The starting design is an antibody Fv directed at the PH domain of Xenopus laevis 1-phosphatidylinositol 4,5-bisphosphate phosphodiesterase delta-4.

Starting design: VH: QVQLQQWGAGLLKPSETLSLTCAVYGGSFSGYLWSWIRQPPGKGLEWIGEIYSTGRTNYNPSLKSRVTMSVDTSKNQFSLKVSSVTAADTAVYFCARLDFSKEISEVWGKGTTVTVSS VL: QSVLTQPPSASGTPGQRVSISCSGSSSNTFSRNVWWYQQLPGTAPKLLIFDNKNRPSGVPDRFSGSKSGTSASLAISGLRSEDEADYYCAARERGGGYMVFGTGTKVTVL

Target: QLMQAGSPMRKVKSRSWKKQRYFKLQEDCMTIWYNSKKTGNTKSTFSISDIETVREGHQSEVLQSIAEEFKPELCFTIVFHGRRANLDLVANTPEEAQCWIQGLEKLIE

The light chain sits against a largely acidic surface. Light Arg94 forms salt bridges with target Glu56 and Glu105, light Arg32 with Glu109, and light Lys53 with Glu52, while light Asp51 pairs with target Arg55. Heavy Tyr52 rests on target His58 and Ala67, and heavy Lys102 hydrogen-bonds to the target backbone at Phe80 and Gly82.

Every structure and binding verdict here is a prediction from a modelled interface, not a measurement. Numbering is sequential along each chain, and residues not marked heavy or light belong to the target. Each step alters the template, the best design so far, and only improvements carry forward.

## Step 1

Would lysines in place of heavy Tyr52 and heavy Arg56, with aspartate in place of light Gly96, improve on the template?

Prediction: No, a large setback. The variant has no reliable pose, so its contacts are unknown. Removing the tyrosine that holds target His58 and Ala67 is one plausible cause.

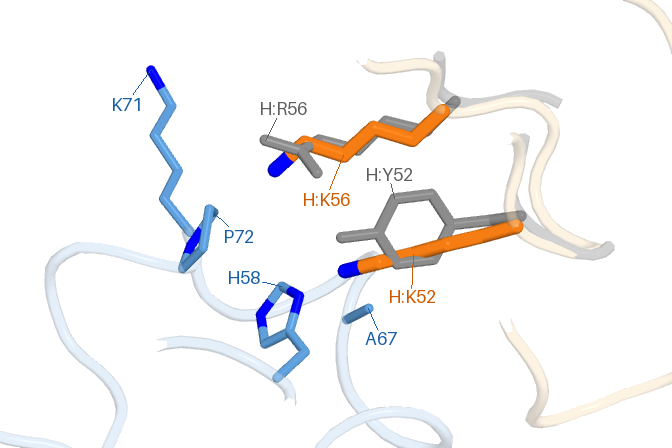
Lysines in place of heavy Tyr52 and heavy Arg56, overlaid on the earlier pose, with old side chains gray, new ones orange, and target His58, Ala67, Lys71 and Pro72 blue. The close-ups each come from a single predicted structure, whose polar contacts are dashed; some don't hold up in repeat predictions, and the text doesn't count them.

## Step 2

Would the antibody bind better or worse with tyrosine in place of heavy Arg56?

Prediction: Better, and the tyrosine joins the template. The arginine brushes target His58, Ala67, Lys71 and Pro72, and the tyrosine only Ala67 and Pro72. Elsewhere, light Gly95 gains a backbone-to-backbone hydrogen bond with Glu73. The faint local contacts explain little, though a neutral ring may suit the surroundings of Lys71 better than another positive charge.

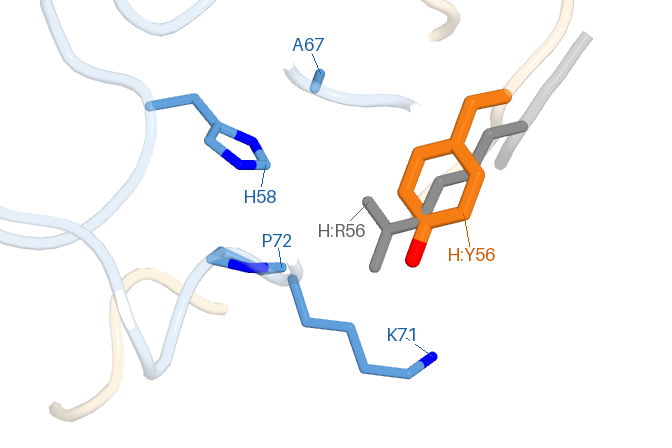
Tyrosine in place of heavy Arg56, with target His58, Ala67, Lys71 and Pro72.

## Step 3

Is the variant with glycine in place of light Asn52 and lysine in place of light Arg94 going to bind worse?

Prediction: Yes, far worse. Light position 52 has no lasting contact either way. The lysine still lies against target Glu56 and hydrogen-bonds to Gln98, but the salt bridges to Glu56 and Glu105 disappear, as does packing on Gln102. Arginine's broad charged group probably spans the two acids in a way a single amine cannot.

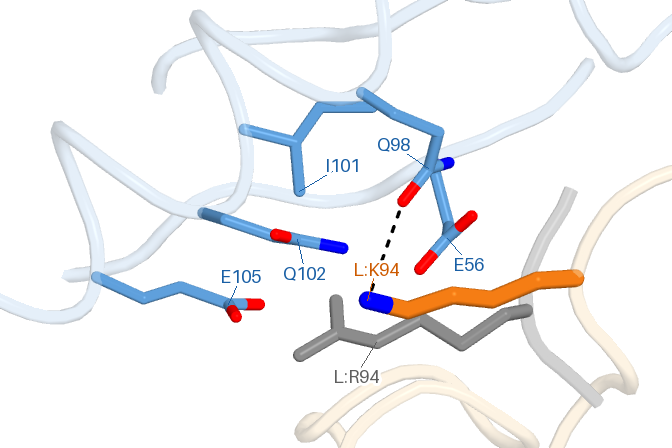
Lysine in place of light Arg94, with target Glu56, Gln98, Gln102 and Glu105.

## Step 4

Could you say whether glycine in place of heavy Lys102, with serine in place of light Gly96, favours binding?

Prediction: No, it is unfavourable. The lysine's glancing contacts with target Phe80 and Gly82 vanish, and the serine merely grazes Pro72. Losing the reach to that target loop may be the cost, though neither change is tested alone.

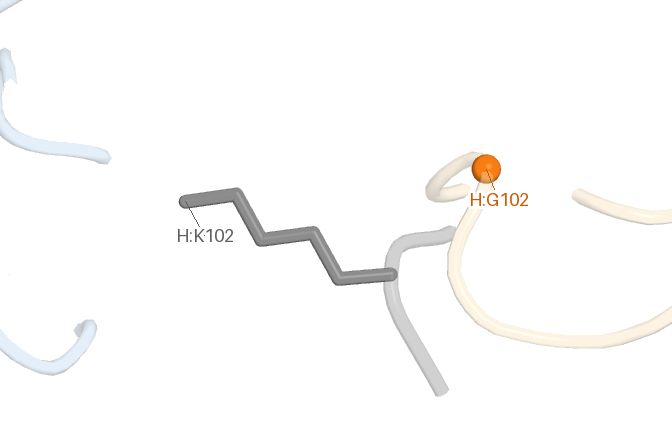
Glycine in place of heavy Lys102, with the old binder overlaid on the new pose and no target residue close enough to draw.

## Step 5

Would tyrosine in place of heavy Thr54, arginine in place of light Asn54 and leucine in place of light Gly95 improve our binder?

Prediction: No, a major setback, with no dependable pose. In the template, light Asn54 hydrogen-bonds to target Glu52, and the backbone of light Gly95 to Glu56 and Glu73. Leucine may crowd that close approach, although the other changes also add bulk.

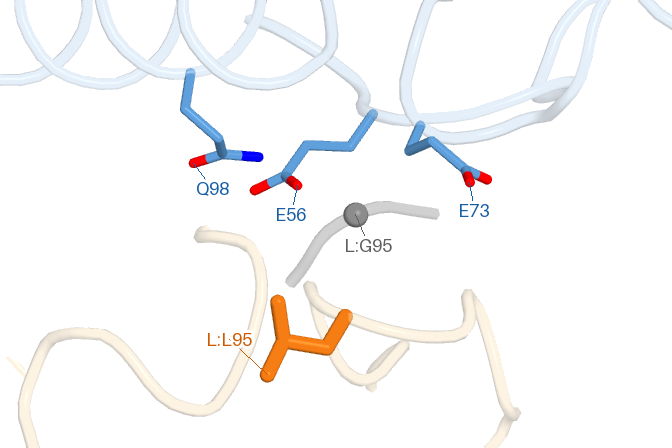
Leucine in place of light Gly95, overlaid on the earlier pose, with target Glu56, Glu73 and Gln98.

## Step 6

Would binding be better or worse with glycine in place of heavy Ser101 and glutamine in place of light Gly96?

Prediction: Better, so both changes carry forward. Heavy position 101 only skims target Arg55, before and after. Light Gly96 offers faint contacts, whereas glutamine's long side chain hydrogen-bonds to Glu73, making it the likelier contributor. Meanwhile heavy Tyr56 settles against Ala67, and light Gly95 loses its bond to Glu56.

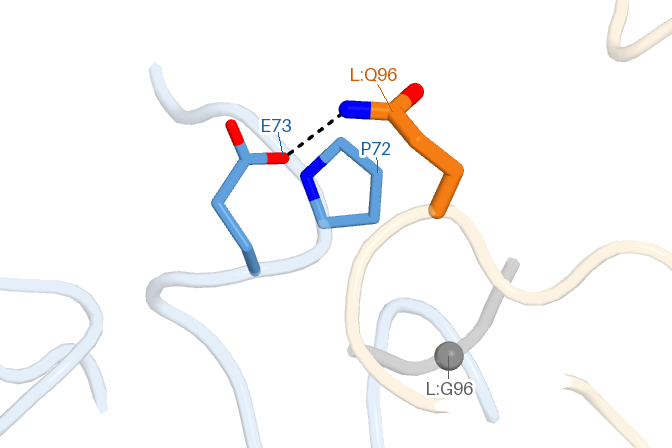
Glutamine in place of light Gly96, with target Pro72 and Glu73 and the old binder overlaid on the new pose.

## Step 7

Will asparagine in place of heavy Ser30, tyrosine in place of light Asn33 and histidine in place of light Arg92 weaken binding?

Prediction: Yes, greatly. Heavy position 30 loses only a faint contact, and the histidine stays on target Gln59, adding a hydrogen bond. The tyrosine keeps the bond to the Val54 backbone but trades the one to Thr53 for packing. Light Ser31 also loses its hold on Glu56, and light Arg94 its packing there, so the larger ring may be displacing its neighbours.

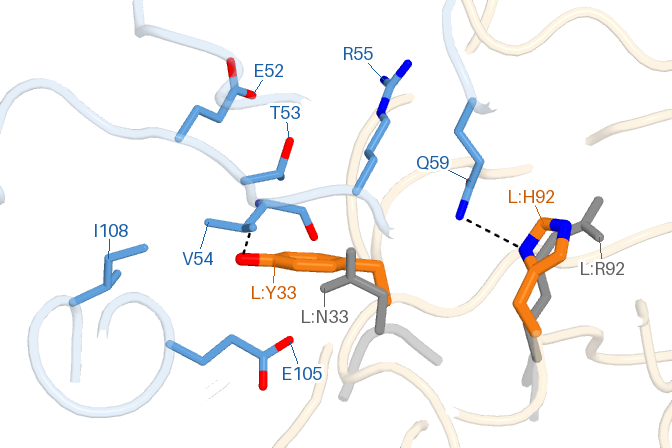
Tyrosine in place of light Asn33 and histidine in place of light Arg92, with target Thr53, Val54 and Gln59.

## Step 8

Is it favourable to put histidine in place of heavy Tyr52, aspartate in place of heavy Lys102 and tyrosine in place of light Arg32?

Prediction: No, highly unfavourable, and no clear pose emerges. In the template, heavy Tyr52 holds target His58, light Arg32 pairs with Glu109, and heavy Lys102 bonds to the backbone of Phe80, Gly82 and Arg84. Aspartate cannot donate hydrogen bonds to backbone carbonyls as lysine can, which may be part of the loss.

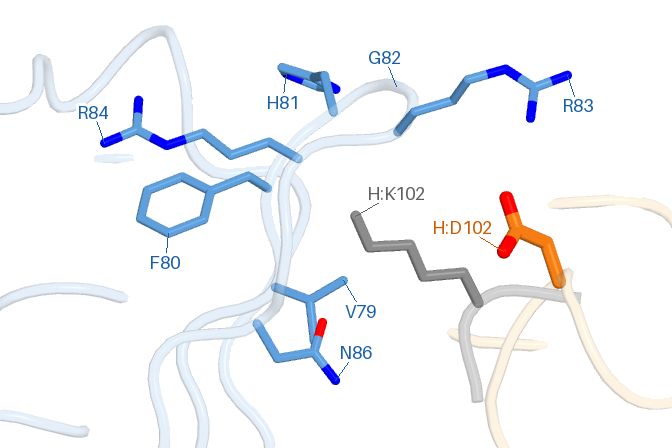
Aspartate in place of heavy Lys102, overlaid on the earlier pose, with target Val79, Phe80, Gly82 and Arg84.

## Step 9

Would phenylalanine in place of heavy Tyr32, methionine in place of heavy Gly101 and isoleucine in place of light Asp51 improve the template?

Prediction: No, a severe setback. The variant cannot be placed with confidence. Both original heavy residues touch the target only lightly, so suspicion falls on removing light Asp51, whose salt bridge to Arg55 isoleucine cannot make.

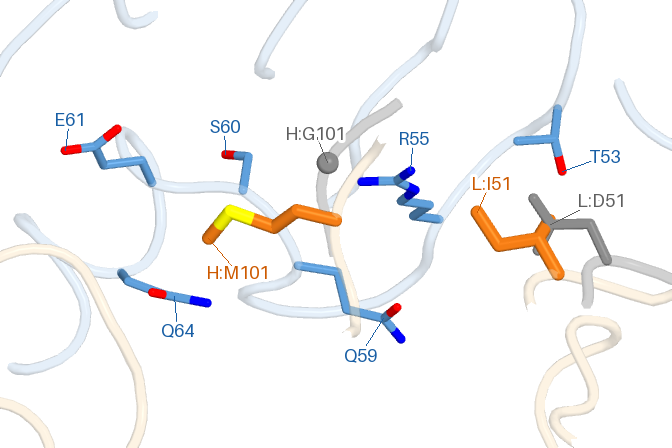
Methionine in place of heavy Gly101 and isoleucine in place of light Asp51, with target Thr53, Arg55 and Gln59.

## Step 10

Would the antibody bind better or worse with serine in place of heavy Thr54, serine in place of heavy Gly101 and tyrosine in place of heavy Ile104?

Prediction: Better, and all three enter the template. Before and after, heavy position 54 grazes target Gln64, and heavy positions 101 and 104 graze Arg55, so the contacts do not explain the gain. The return of heavy Ser101 suggests that the glycine from step 6 is dispensable.

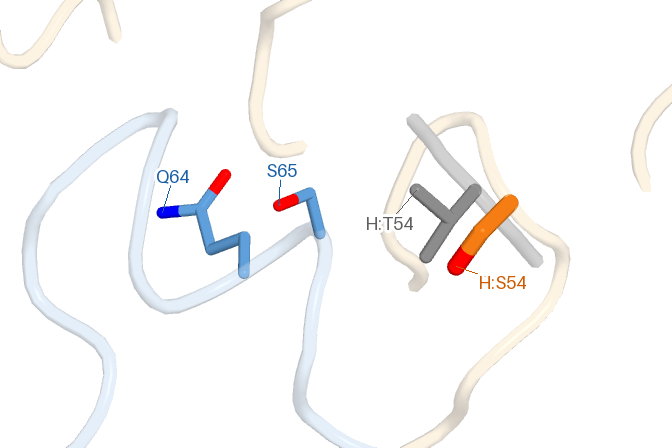
Serine in place of heavy Thr54, with target Gln64 and Ser65.

## Step 11

Is a variant with arginine in place of heavy Tyr56, valine in place of heavy Tyr104 and tyrosine in place of light Gly95 going to bind worse?

Prediction: Yes, much worse, without a trustworthy pose. In the template, heavy Tyr56 now lies against target His58, Ala67 and Glu68. Removing that ring and adding bulk at light position 95 could both hurt.

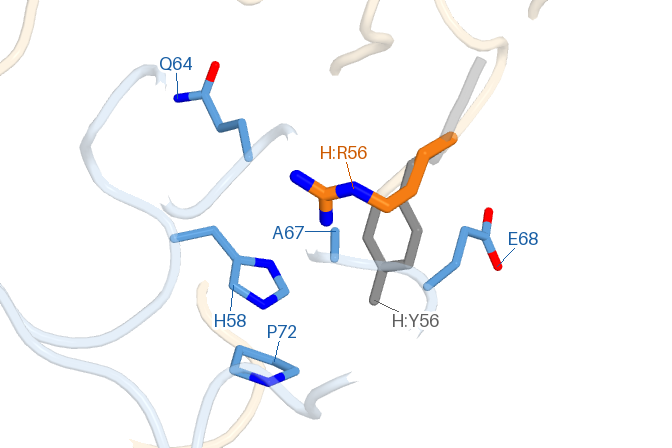
Arginine in place of heavy Tyr56, overlaid on the earlier pose, with target His58, Ala67 and Glu68.

## Step 12

Could you say whether arginine in place of heavy Tyr56, isoleucine in place of heavy Tyr104 and glycine in place of light Gln96 are favourable together?

Prediction: No, strongly unfavourable. These reversions give up the packing of heavy Tyr56 and the glutamine's bond to target Glu73, and light Ser31 loses its bond to Glu56. The arginine hydrogen-bonds to the Ala67 backbone and the isoleucine meets Glu61, but apparently these do not compensate.

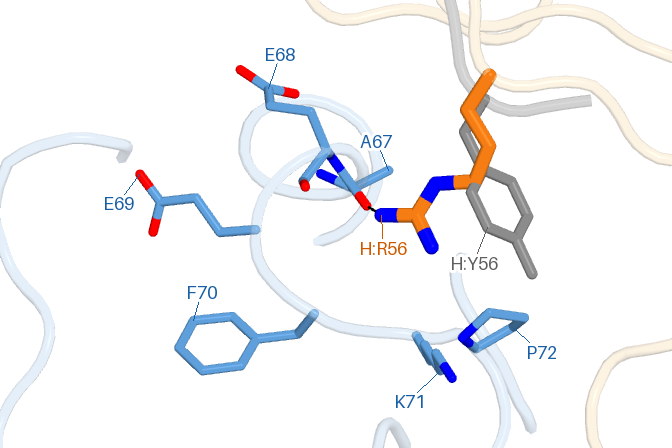
Arginine in place of heavy Tyr56, with target Ala67 through Pro72 and the old binder overlaid on the new pose.

## Step 13

Would tyrosine in place of heavy Leu33, arginine in place of heavy Tyr56 and glycine in place of light Gln96 give us a better binder?

Prediction: No, a large setback. The pose shifts, and where the leucine only brushes target Gln64, the new tyrosine takes over His58 from heavy Tyr52. The arginine makes only glancing contacts, the bond to Glu73 goes, and heavy Phe100 no longer packs against Gln59. The new contact seems to come at the expense of existing ones.

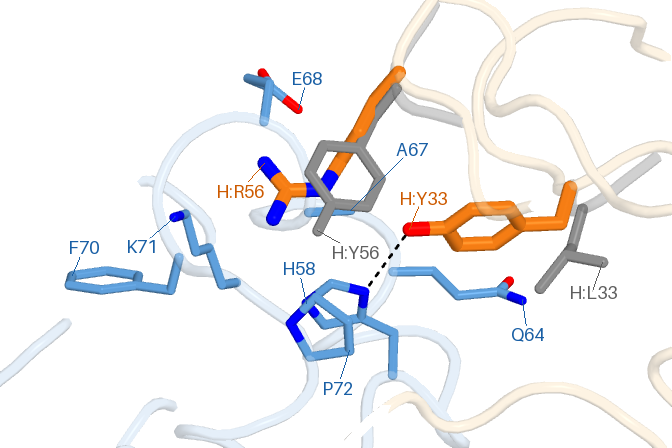
Arginine in place of heavy Tyr56 and tyrosine in place of heavy Leu33, with target His58, Gln64 and Ala67 and the old binder overlaid on the new pose.

## Step 14

Is binding better or worse with threonine in place of heavy Ser101 and proline in place of light Ser31?

Prediction: Far worse, and the pose is uncertain. Heavy Ser101 hardly meets the target, but light Ser31 hydrogen-bonds to Glu56. Proline has neither a hydroxyl nor a backbone NH to donate, and it may also distort the loop.

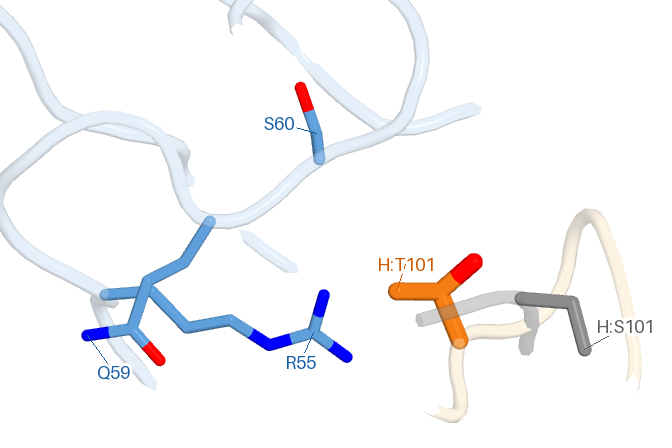
Threonine in place of heavy Ser101, with target Arg55, Gln59 and Ser60.

## Step 15

Is phenylalanine in place of light Gly95 going to make binding worse?

Prediction: Yes, far worse. The ring rests on target Glu73, which the glycine only skims, and light Arg32 gains bonds to Glu56 and Glu105. However, heavy Tyr52 and heavy Tyr56 both lose their hold on His58. Bulk here probably pries the heavy chain away, a reading compatible with steps 5 and 11.

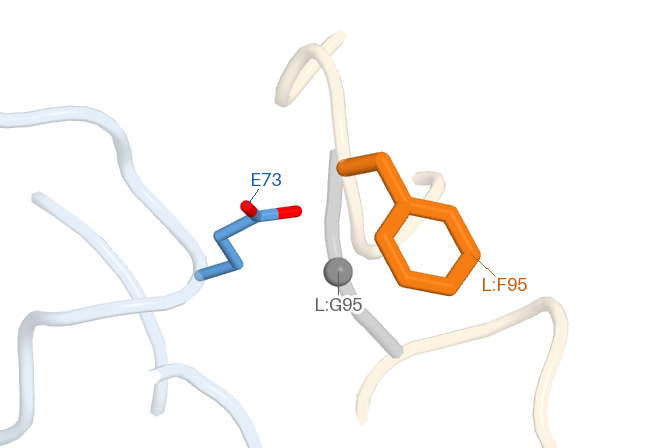
Phenylalanine in place of light Gly95, with target Glu73.

## Step 16

Are threonine in place of heavy Ser54, lysine in place of light Ser31 and leucine in place of light Arg32 a favourable combination?

Prediction: No, very unfavourable. Heavy position 54 still grazes target Gln64. The lysine forfeits serine's hydrogen bond to Glu56, and the leucine lies against Glu56, Ile101 and Glu105 without the salt bridge to Glu109. Nonpolar packing appears a poor substitute for polar partners on this acidic patch.

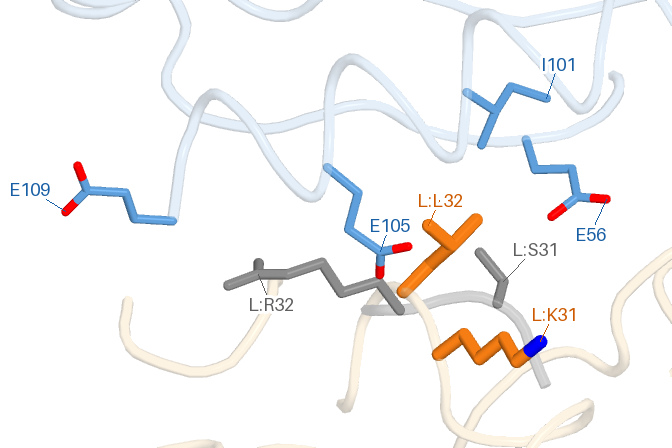
Leucine in place of light Arg32 and lysine in place of light Ser31, with target Glu56, Ile101, Glu105 and Glu109.

## Step 17

Would tryptophan in place of heavy Phe100 improve on the template?

Prediction: No, a major setback. The backbone hydrogen bond to target Arg55 survives, but packing against Gln59 is lost, and heavy Tyr56 comes off Glu68. The larger ring system probably cannot sit where phenylalanine does.

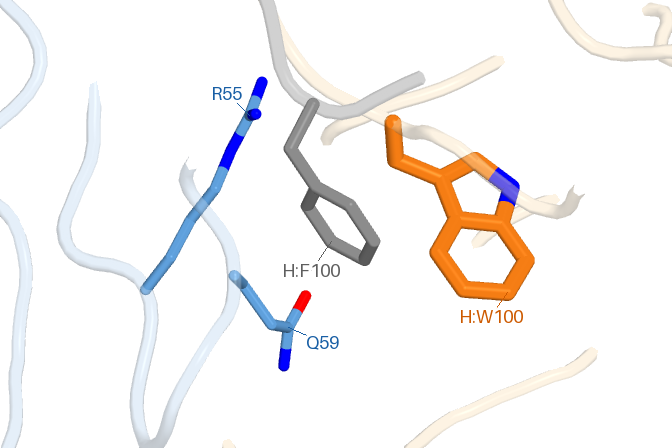
Tryptophan in place of heavy Phe100, with target Arg55 and Gln59 and the old binder overlaid on the new pose.

## Step 18

Would the antibody bind better or worse with glutamine in place of heavy Tyr52 and lysine in place of light Arg32?

Prediction: Worse. The glutamine keeps target Gln64 but loses His58 and Ala67, and the lysine keeps Glu105 but loses the salt bridge to Glu109. Preserving polarity or charge seems insufficient without the ring's surface or arginine's reach, though either change could dominate.

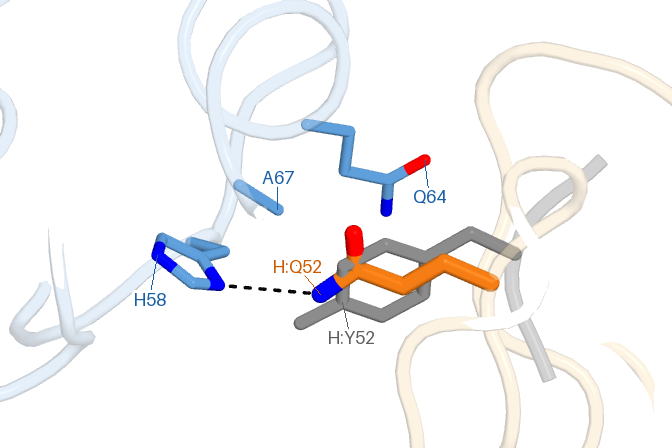
Glutamine in place of heavy Tyr52, with target His58, Gln64 and Ala67.

## The resulting design

The best design is the template from step 10, predicted to bind far better than the start, with a confidently modelled interface. It has serine in place of heavy Thr54, tyrosines in place of heavy Arg56 and heavy Ile104, and glutamine in place of light Gly96.

Final design: VH: QVQLQQWGAGLLKPSETLSLTCAVYGGSFSGYLWSWIRQPPGKGLEWIGEIYSSGYTNYNPSLKSRVTMSVDTSKNQFSLKVSSVTAADTAVYFCARLDFSKEYSEVWGKGTTVTVSS VL: QSVLTQPPSASGTPGQRVSISCSGSSSNTFSRNVWWYQQLPGTAPKLLIFDNKNRPSGVPDRFSGSKSGTSASLAISGLRSEDEADYYCAARERGQGYMVFGTGTKVTVL

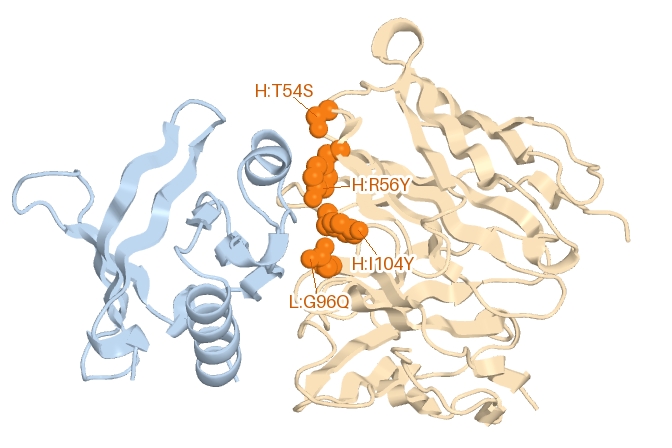
The final complex, with the target pale blue, the binder pale orange and side chains that differ from the start as orange spheres.

The predictions favour long charged side chains and hydrogen-bond donors against the target's acids: light Arg94 for Glu56 and Glu105, light Arg32 for Glu109, light Ser31 for Glu56 and light Gln96 for Glu73. Along the target strand from Glu52 to Arg55, the favoured design keeps polar partners in light Asn33, light Asp51, light Lys53 and light Asn54.

In the heavy chain, they favour tyrosines at positions 52 and 56 around target His58 and Ala67, phenylalanine at 100 against Gln59, and lysine at 102 to reach the backbone near Gly82. Heavy Ser54 and heavy Tyr104 accompany a predicted gain, but their roles are unresolved.

The clearest things to avoid, each predicted to be costly on its own, are a bulky ring in place of light Gly95 and tryptophan in place of heavy Phe100. Combined changes also argue against replacing light Arg32 or light Arg94, even with lysine, and against new contacts that cost the heavy tyrosines their hold on target His58.